Designing a minibinder against the nucleoid-associated protein Tph_c29000

A methionine sat partway along a helix of our target, offering a long, flexible, oily side chain, with more methionines on the turns before and after it. That target was Tph_c29000, a nucleoid-associated protein from the Terrabacteria group, and its partner was a helical minibinder of 90 residues. Every structure here was computed, and every binding outcome was inferred from those structures rather than measured.

The target sequence was: MGFGNMQKMMKQVQKMQAEMARVQQELGDIHVEGSAGGGAVRVVSNCHQEIQEVKIDPAAIDPDDPSLLEDLVLTAVNEALKNARARASEELEKVTGGIKIPGLF

The starting binder was: SAEEEVRRLREILEKLERAKTPEEVKRILDELRGVVERVARMLPEDDARQLLGAFESTRRKLLEKLKKTLEFAIRDSMKFVKIVINYIED

A model of the two together, with the target as the first chain:
């Protein structure tokens, strides 16, 4: 083994790092939603699983039974996170095109 | 030997393909650090410094991506490992 050209390697690394940054920014701009209680609680997440918004219908708030709201929020957040993961996986599939990795070498 | 380190890098690729958690990816990146450090010791000083710097800057970016999107962090980790394999085998 003779080791290749370091400048060529560094260019490949820099190109890869730029692509990483671009894809990460794009995923941050894609939003998904989770909900519970027929829409009484709605949660928005981006595809980095960062919660962006929580909307609660005041009618879902019962001061005598706070566990109901807690359950609705938990359900809506978990759905939003699940949808964020699913959407990120879809975006990964689009980048690969669903085409087999180049094992035709 | 360089040949032994290529075998270890190919094993790292297989581990990354099977990784299911961020903790697994972090451990695999620690293994990768060991390989990169051994390869750097086979190189002239300037090349060793560039390889180690490339690994460290890539590792930082991979760990940040790992916090956000496991699948993309795995794919990009594999891209870096493949770049290193190609460099050694060239």
């Amino acid at each position: 083994m003779g080791f290749g050209n370091m400048q060529k390697m560094m260019k490949q690394v820099q190109k890869m790092q730029a692509e990483m940054a671009r894809v990460q920014q794009e995923l941050g701009d894609i939003h998904v939603e989770g909900s519970a209680g027929g829409g009484a609680v709605r949660v928005v997440s981006n595809c980095h699983q960062e919660i962006q918004e929580v909307k609660i219908d005041p009618a879902a708030i019962d001061p005598d039974d706070p566990s109901l709201l807690e359950d609705l929020v938990l359900t809506a957040v978990n759905e939003a996170l699940k949808n964020a993961r699913a959407r990120a996986s879809e975006e990964l599939e689009k980048v690969t095109g669903g085409i087999k990795i180049p094992g035709l070498f | 030997s360089a040949e032994e380190e290529v075998r270890r890098l190919r094993e790292i690729l297989e581990k990354l393909e099977r990784a299911k958690t961020p903790e697994e990816v972090k451990r695999i990146l620690d293994e990768l650090r060991g390989v990169v450090e051994r390869v750097a010791r086979m190189l002239p000083e300037d090349d060793a410094r560039q390889l180690l710097g490339a690994f460290e800057s890539t590792r930082r970016k991979l760990l940040e991506k790992l916090k956000k999107t496991l699948e993309f962090a795995i794919r990009d980790s594999m891209k870096f490992v493949k770049i290193v394999i190609n460099y050694i085998e060239d």

Our methionine was the target's Met16, and the binder approached it with its third and fourth helices. Each trial was made from, and compared with, the best design up to that point, which I'll call the parent.

Trial 1. A change was made to the binder's fourth helix, F72M, and predicted binding stayed about the same. Phe72 had rested against the target's Val23, Leu27, Ala88, Glu91 and Leu92. Methionine gave up Ala88 and Glu91 but reached Gln24, which also gained a hydrogen bond from the binder's Lys65. A flexible hydrophobic chain could apparently stand in for the ring. The starting design remained the parent.

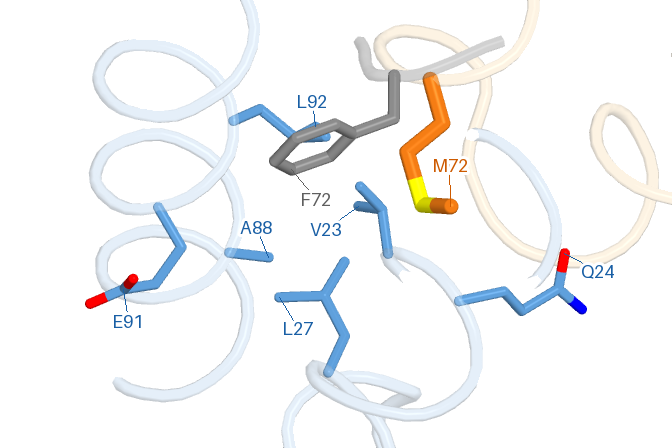
F72M is shown near the target's Val23, Gln24, Leu27 and Leu92, with the old side chain in gray, the new one in orange and target residues in blue. Throughout, dashed lines are the polar contacts of just the one model drawn; the text follows the consensus of the predictions, so the two can differ.

Trial 2. In the T58S variant, the modelled association with the target was far weaker than in the parent. Thr58, on the binder's third helix, had leaned on the target's Met16 and hydrogen-bonded to Gln17. The variant could not be placed reliably, so we had no new contacts to inspect. Serine keeps the hydroxyl and lacks the methyl group, which suggested that this small piece of nonpolar packing mattered. Threonine stayed.

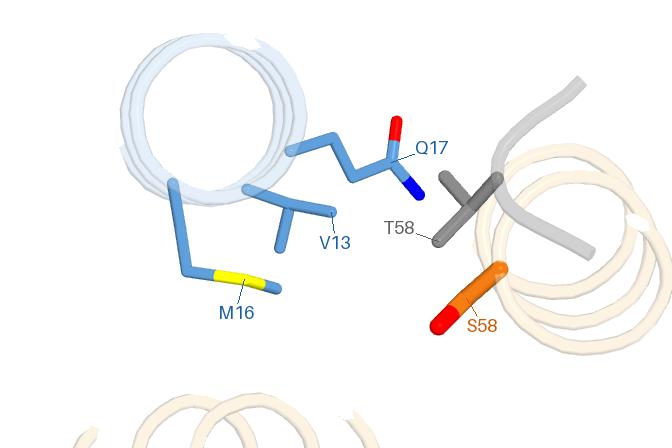
T58S is shown with the target's Val13, Met16 and Gln17.

Trial 3. Bearing K68A and K79E, the binder was predicted to hold the target less strongly. On the third helix, Lys68 had touched the target's His48 and formed a salt bridge with its Glu50. On the fourth, Lys79 had touched the target's Met16 and paired with Glu19. No dependable arrangement emerged for the variant. Losing the Lys68 bridge may have hurt, as may putting a negative charge near Glu19, but the effects could not be separated. Neither change was kept.

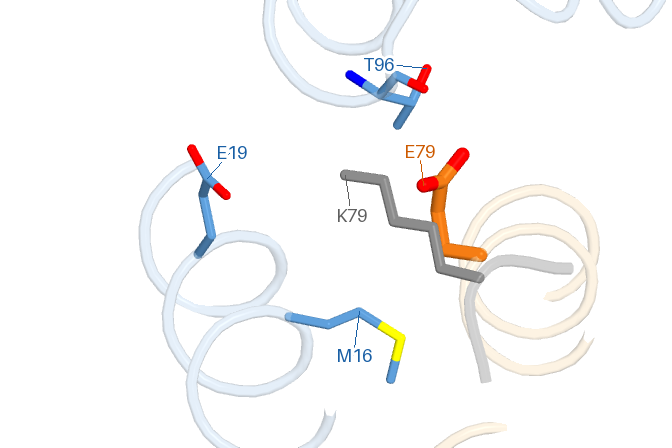
K79E is shown with the target's Met16, Glu19 and Thr96.

Trial 4. The model said K79I strengthened the interface. Isoleucine surrendered the lysine's salt bridge to the target's Glu19, kept the contact with Met16 and added one with Ile99. Elsewhere, the binder's Ala54 reached the target's Val13, and its Ile83 reached the target's Leu104. Among such oily neighbours, a hydrophobic side chain was probably worth more than the charge pair. This variant became the parent.

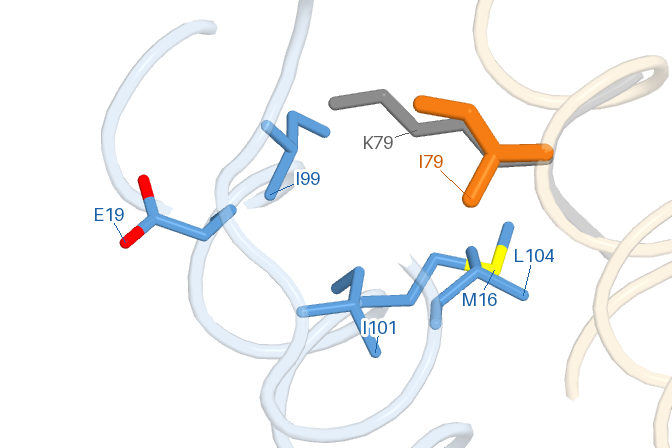
K79I is shown among the target's Met16, Glu19, Ile99, Ile101 and Leu104.

Trial 5. Predicted affinity following I83L turned out far lower. Ile83, on the binder's fourth helix, had nestled among the target's Met9, Gln12, Val13, Met16 and Leu104, while the leucine variant gave no trustworthy complex. Leucine is the same size but branches one carbon farther from the backbone, so shape was the likely difficulty. The parent kept its isoleucine.

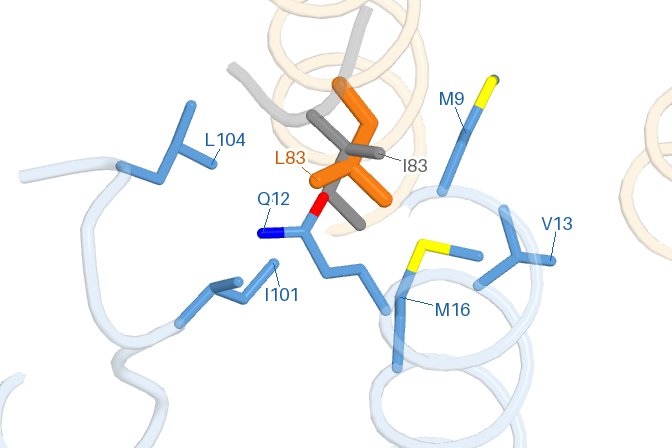
I83L is shown with the target's Met9, Gln12, Val13, Met16 and Leu104.

Trial 6. F72M and D76F were computed together against the parent, and the outcome was positive for binding. On the binder's fourth helix, Asp76 had touched only the target's Met20, whereas Phe76 spread across Met16, Glu19, Met20 and Thr96. The binder's Met72 kept the target's Val23 and Leu92, exchanging Leu27 and Glu91 for Met20 and Gln24. An aromatic ring plausibly suited these methionines better than a carboxylate did. Since F72M alone had been neutral in the starting design, D76F was the likelier contributor, although it was never tried alone. Both changes were carried forward.

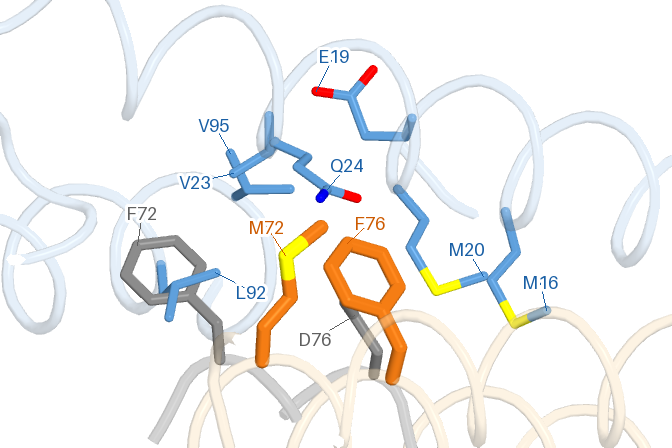
F72M and D76F are shown with the target's Met16, Glu19, Met20, Val23, Gln24 and Leu92.

Trial 7. A change was made near the end of the binder's fourth helix, I88Y, and the predicted outcome was a decline. Ile88 had lain against the target's Met1 and Phe3, with a backbone hydrogen bond to Phe3. Tyrosine kept those neighbours and added Gly2, but the backbone bond moved to Gly2. The binder's Asp90 also left the target's Gly4 for a salt bridge with Lys8. The larger ring may have nudged the target's tail into a less favorable position. The change was dropped.

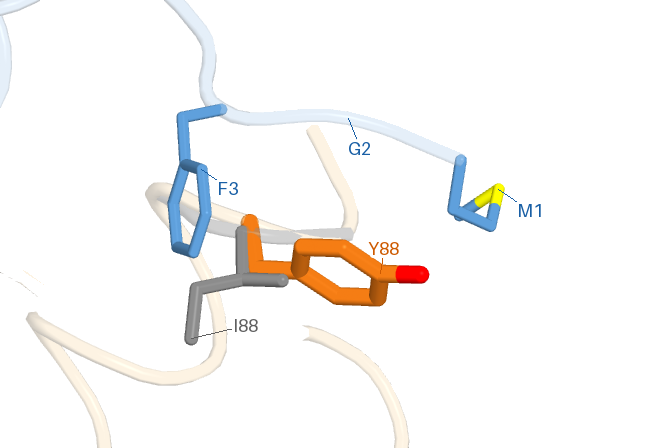
I88Y is shown beside the target's Met1, Gly2 and Phe3.

Trial 8. In the variant with F76L and Y87D, the computed hold on the target was far weaker than the parent's. The binder's Phe76 had covered the patch around the target's Met16 and Met20. Its Tyr87 had lain along the target's Phe3, Gly4, Asn5, Met6 and Met9, with a backbone hydrogen bond to Gly4. The variant's placement was too uncertain to read. Removing both rings and introducing a charge beside hydrophobic residues could explain the loss, but neither change could be blamed individually. Both were set aside.

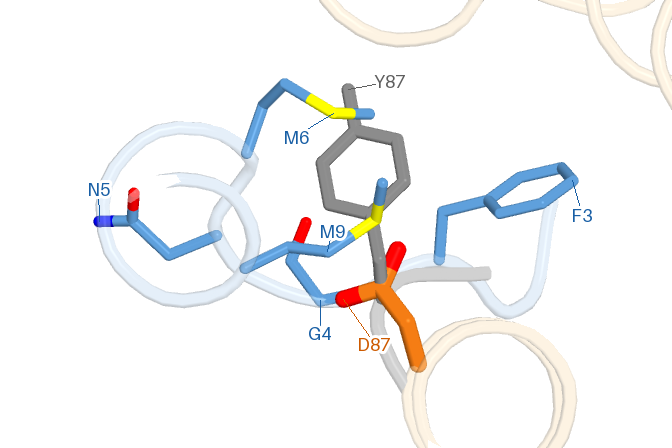
Y87D is shown with the target's Phe3, Gly4, Asn5, Met6 and Met9.

Trial 9. Bearing K65A, the binder was expected to bind the target more strongly. Lys65, on the third helix, had pressed against the target's Met20 and Gln24 and hydrogen-bonded to the latter. Alanine only grazed Gln24, so the contacts did not explain the gain. Perhaps its preference for helices helped, or perhaps the charged lysine had been costly to bury. K65A joined the parent.

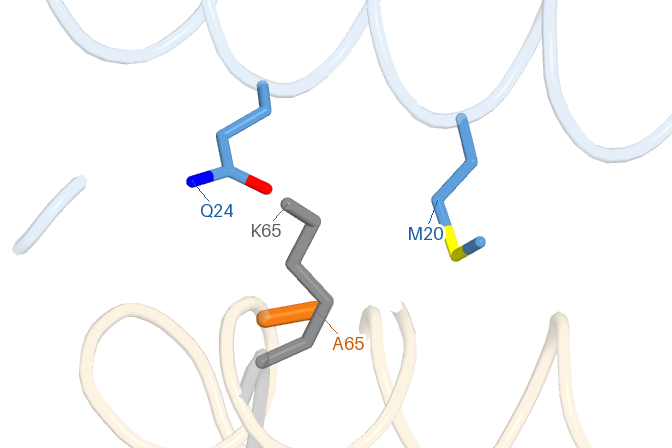
K65A is shown opposite the target's Met20 and Gln24.

Trial 10. According to the model, I83T left the interface about as strong as before. In this parent, Ile83 touched the target's Gln12, Val13 and Met16, and threonine retained only Gln12. Now recall the leucine at this position. Threonine, like isoleucine, branches at its first side-chain carbon, so that shape may have mattered more than hydrophobic bulk. The parent stayed as it was.

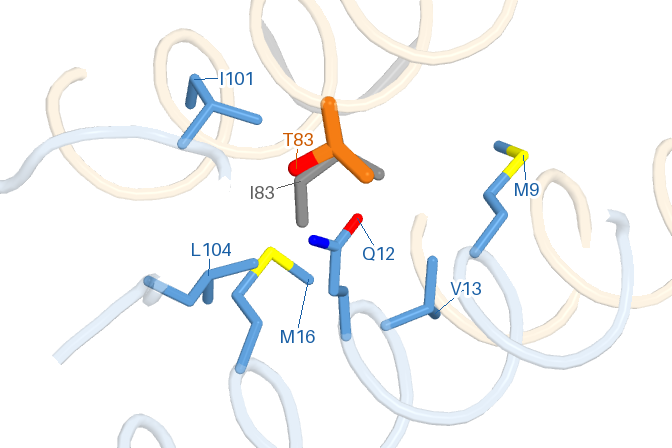
I83T is shown with the target's Met9, Gln12, Val13 and Met16.

Trial 11. Computed affinity following E71P and F80I came out lower. Both sat on the binder's fourth helix. Glu71 had hydrogen-bonded to the target's Ser89 and rested on Leu92, and proline scarcely reached either. Phe80 had covered the target's Val13 and Met16, while isoleucine held only Met16. The lost hydrogen bond, proline's constrained backbone or the smaller side chain at position 80 could each have contributed. Neither change went forward.

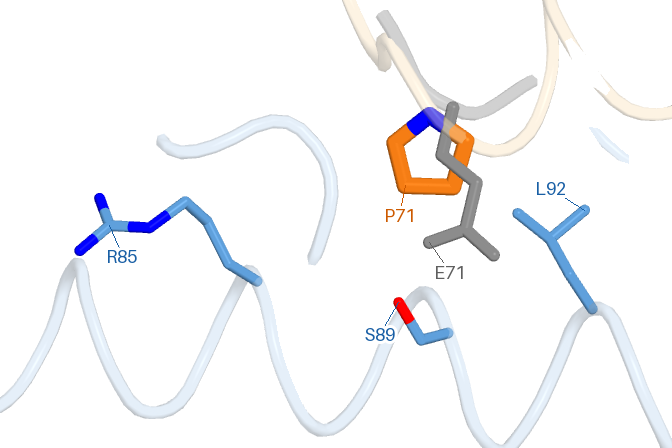
E71P is shown near the target's Arg85, Ser89 and Leu92.

Trial 12. Computed against the parent, Q50L was essentially flat for binding. The binder's Gln50, on the third helix, had touched the target's Met6, and leucine reached Met10 as well. Meanwhile, the binder's Ala54 lost touch with the target's Val13. Extra hydrophobic contact here seemed to buy little, and glutamine stayed.

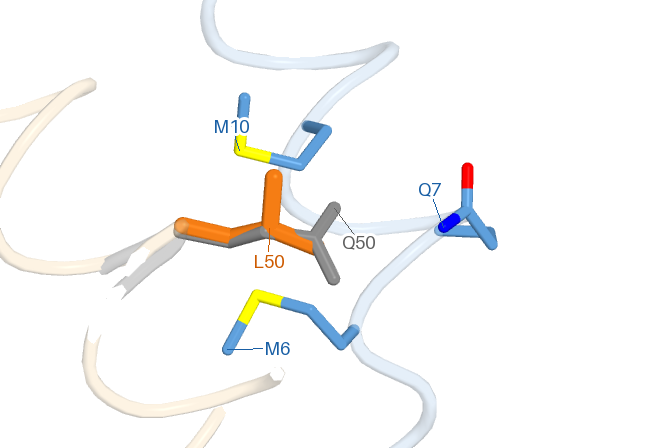
Q50L is shown with the target's Met6, Gln7 and Met10.

Trial 13. A change was made at the neighbouring binder position, L51W, with no appreciable effect on predicted binding. Leucine had met the target's Met9, and tryptophan spanned Met6 and Met9. The binder's Ala54 and Met72, however, slipped away from the target's Val13 and Met20, respectively. There appeared to be room for a large ring but no net reward for it, so the parent stood.

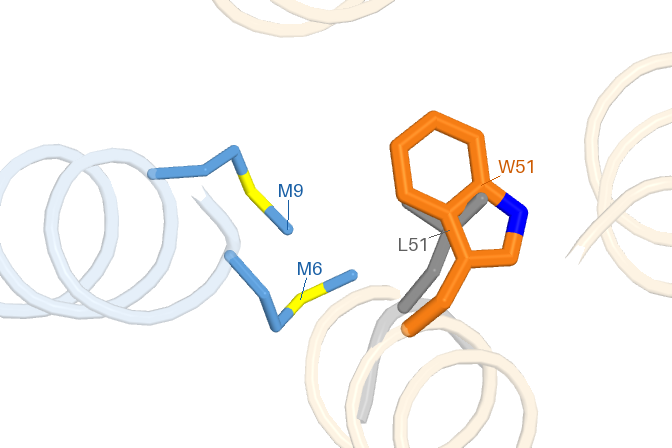
L51W is shown beside the target's Met6 and Met9.

Trial 14. In the N86M variant, modelled binding was about as strong as in the parent. Asn86, on the binder's fourth helix, had only brushed the target's Ile101 and Pro102, and methionine settled against both. These residues lay in a loop near the target's end, where flexibility may have limited the value of closer packing. The change was not retained.

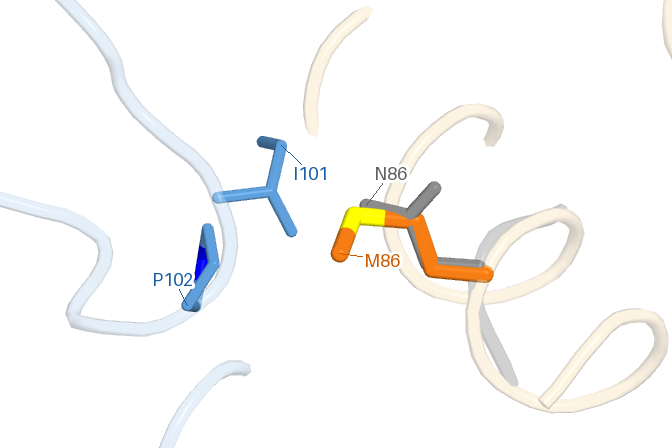
N86M is shown with the target's Ile101 and Pro102.

Trial 15. Carrying Q50M and T69N, the binder was predicted to bind with much the same strength. Its Met50 kept the target's Met6 and added Met10. In the loop between the binder's third and fourth helices, Thr69 had hydrogen-bonded to the target's His48, whereas asparagine merely skimmed the target's Leu27, Ala88 and Leu92. Either both effects were small or they cancelled. The parent was unchanged.

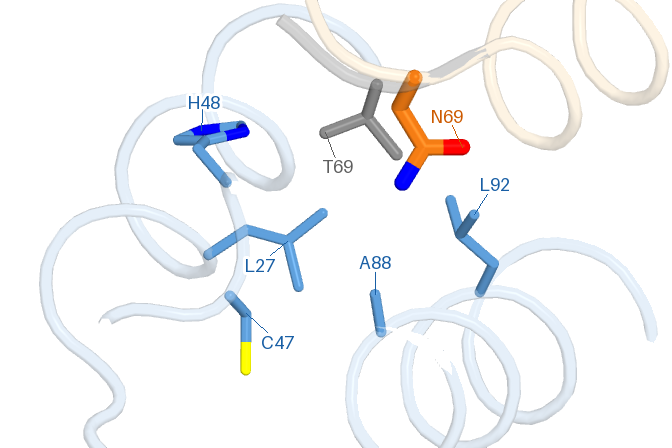
T69N is shown among the target's Leu27, Cys47, His48, Ala88 and Leu92.

Trial 16. The model said Q50M alone left the strength of the interface about level. Methionine again extended the glutamine's reach from the target's Met6 to Met10. This suggested that T69N had also been roughly neutral, and its lost hydrogen bond dispensable. Glutamine remained in the parent.

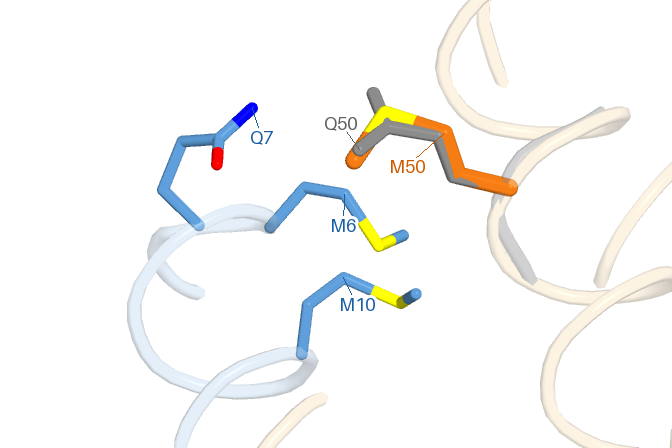
Q50M is shown beside the target's Met6, Gln7 and Met10.

Trial 17. Predicted affinity following M72D turned out lower. The binder's Met72 had lain against the target's Met20, Gln24 and Leu92, and aspartate kept only Leu92. Phenylalanine and methionine had both served here, so a short, charged side chain probably lacked the reach and the nonpolar surface this patch called for. Methionine stayed.

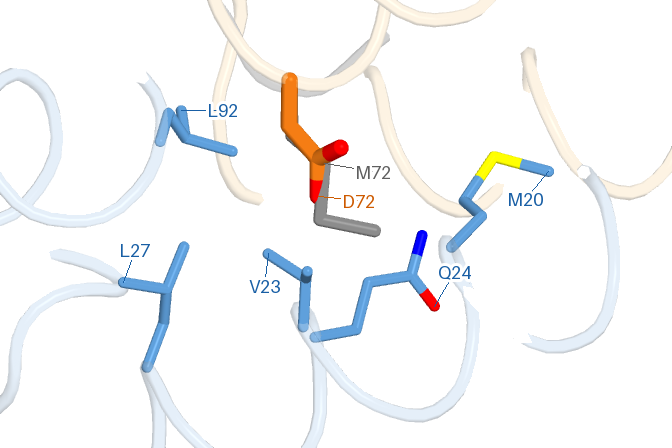
M72D is shown with the target's Met20, Val23, Gln24, Leu27 and Leu92.

The best design overall was therefore the one from trial 9, carrying K65A, F72M, D76F and K79I. Its predicted binding ranked far above that of the start, and its interface was modelled with confidence.

Its sequence was: SAEEEVRRLREILEKLERAKTPEEVKRILDELRGVVERVARMLPEDDARQLLGAFESTRRKLLEALKKTLEMAIRFSMIFVKIVINYIED

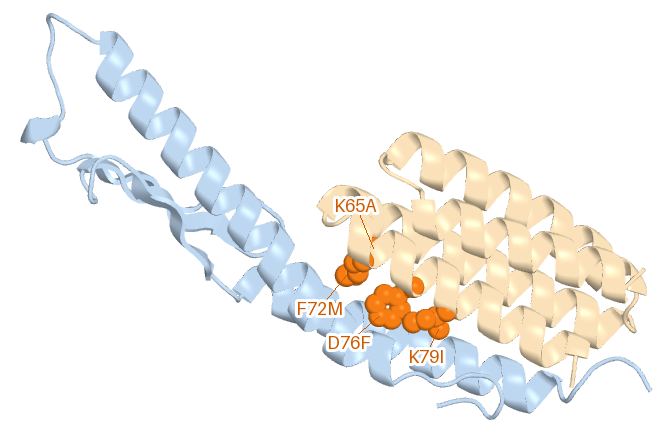
The whole final complex is shown with the target in pale blue, the binder in pale orange and the side chains that differ from the start as orange spheres.

So what did this target want from a binder? The predictions favored a hydrophobic cover over its Met16 and Met20, with an aromatic ring at binder position 76, isoleucine at 79 and a sizeable nonpolar residue at 72. They favored side chains branched close to the backbone at 58 and 83: threonine at the former, and isoleucine or threonine at the latter. At 65, a small alanine was preferred to lysine.

The best design also kept Phe80 against the target's Val13 and Met16, and Tyr87 and Ile88 along the target's amino-terminal end. Its polar links included Lys68 to the target's Glu50, Glu71 to the target's Ser89, and Arg75 to the target's Glu93. Of these binder residues, only Ile88 was tested alone, so the case for the others was less direct.

The predictions were indifferent to extra hydrophobic bulk at binder positions 50, 51 and 86. They argued for avoiding serine at 58 and leucine at 83, however conservative those looked, along with aspartate at 72, tyrosine at 88, and the paired changes that stripped away aromatic rings or combined the loss of Lys68 with an acid at 79.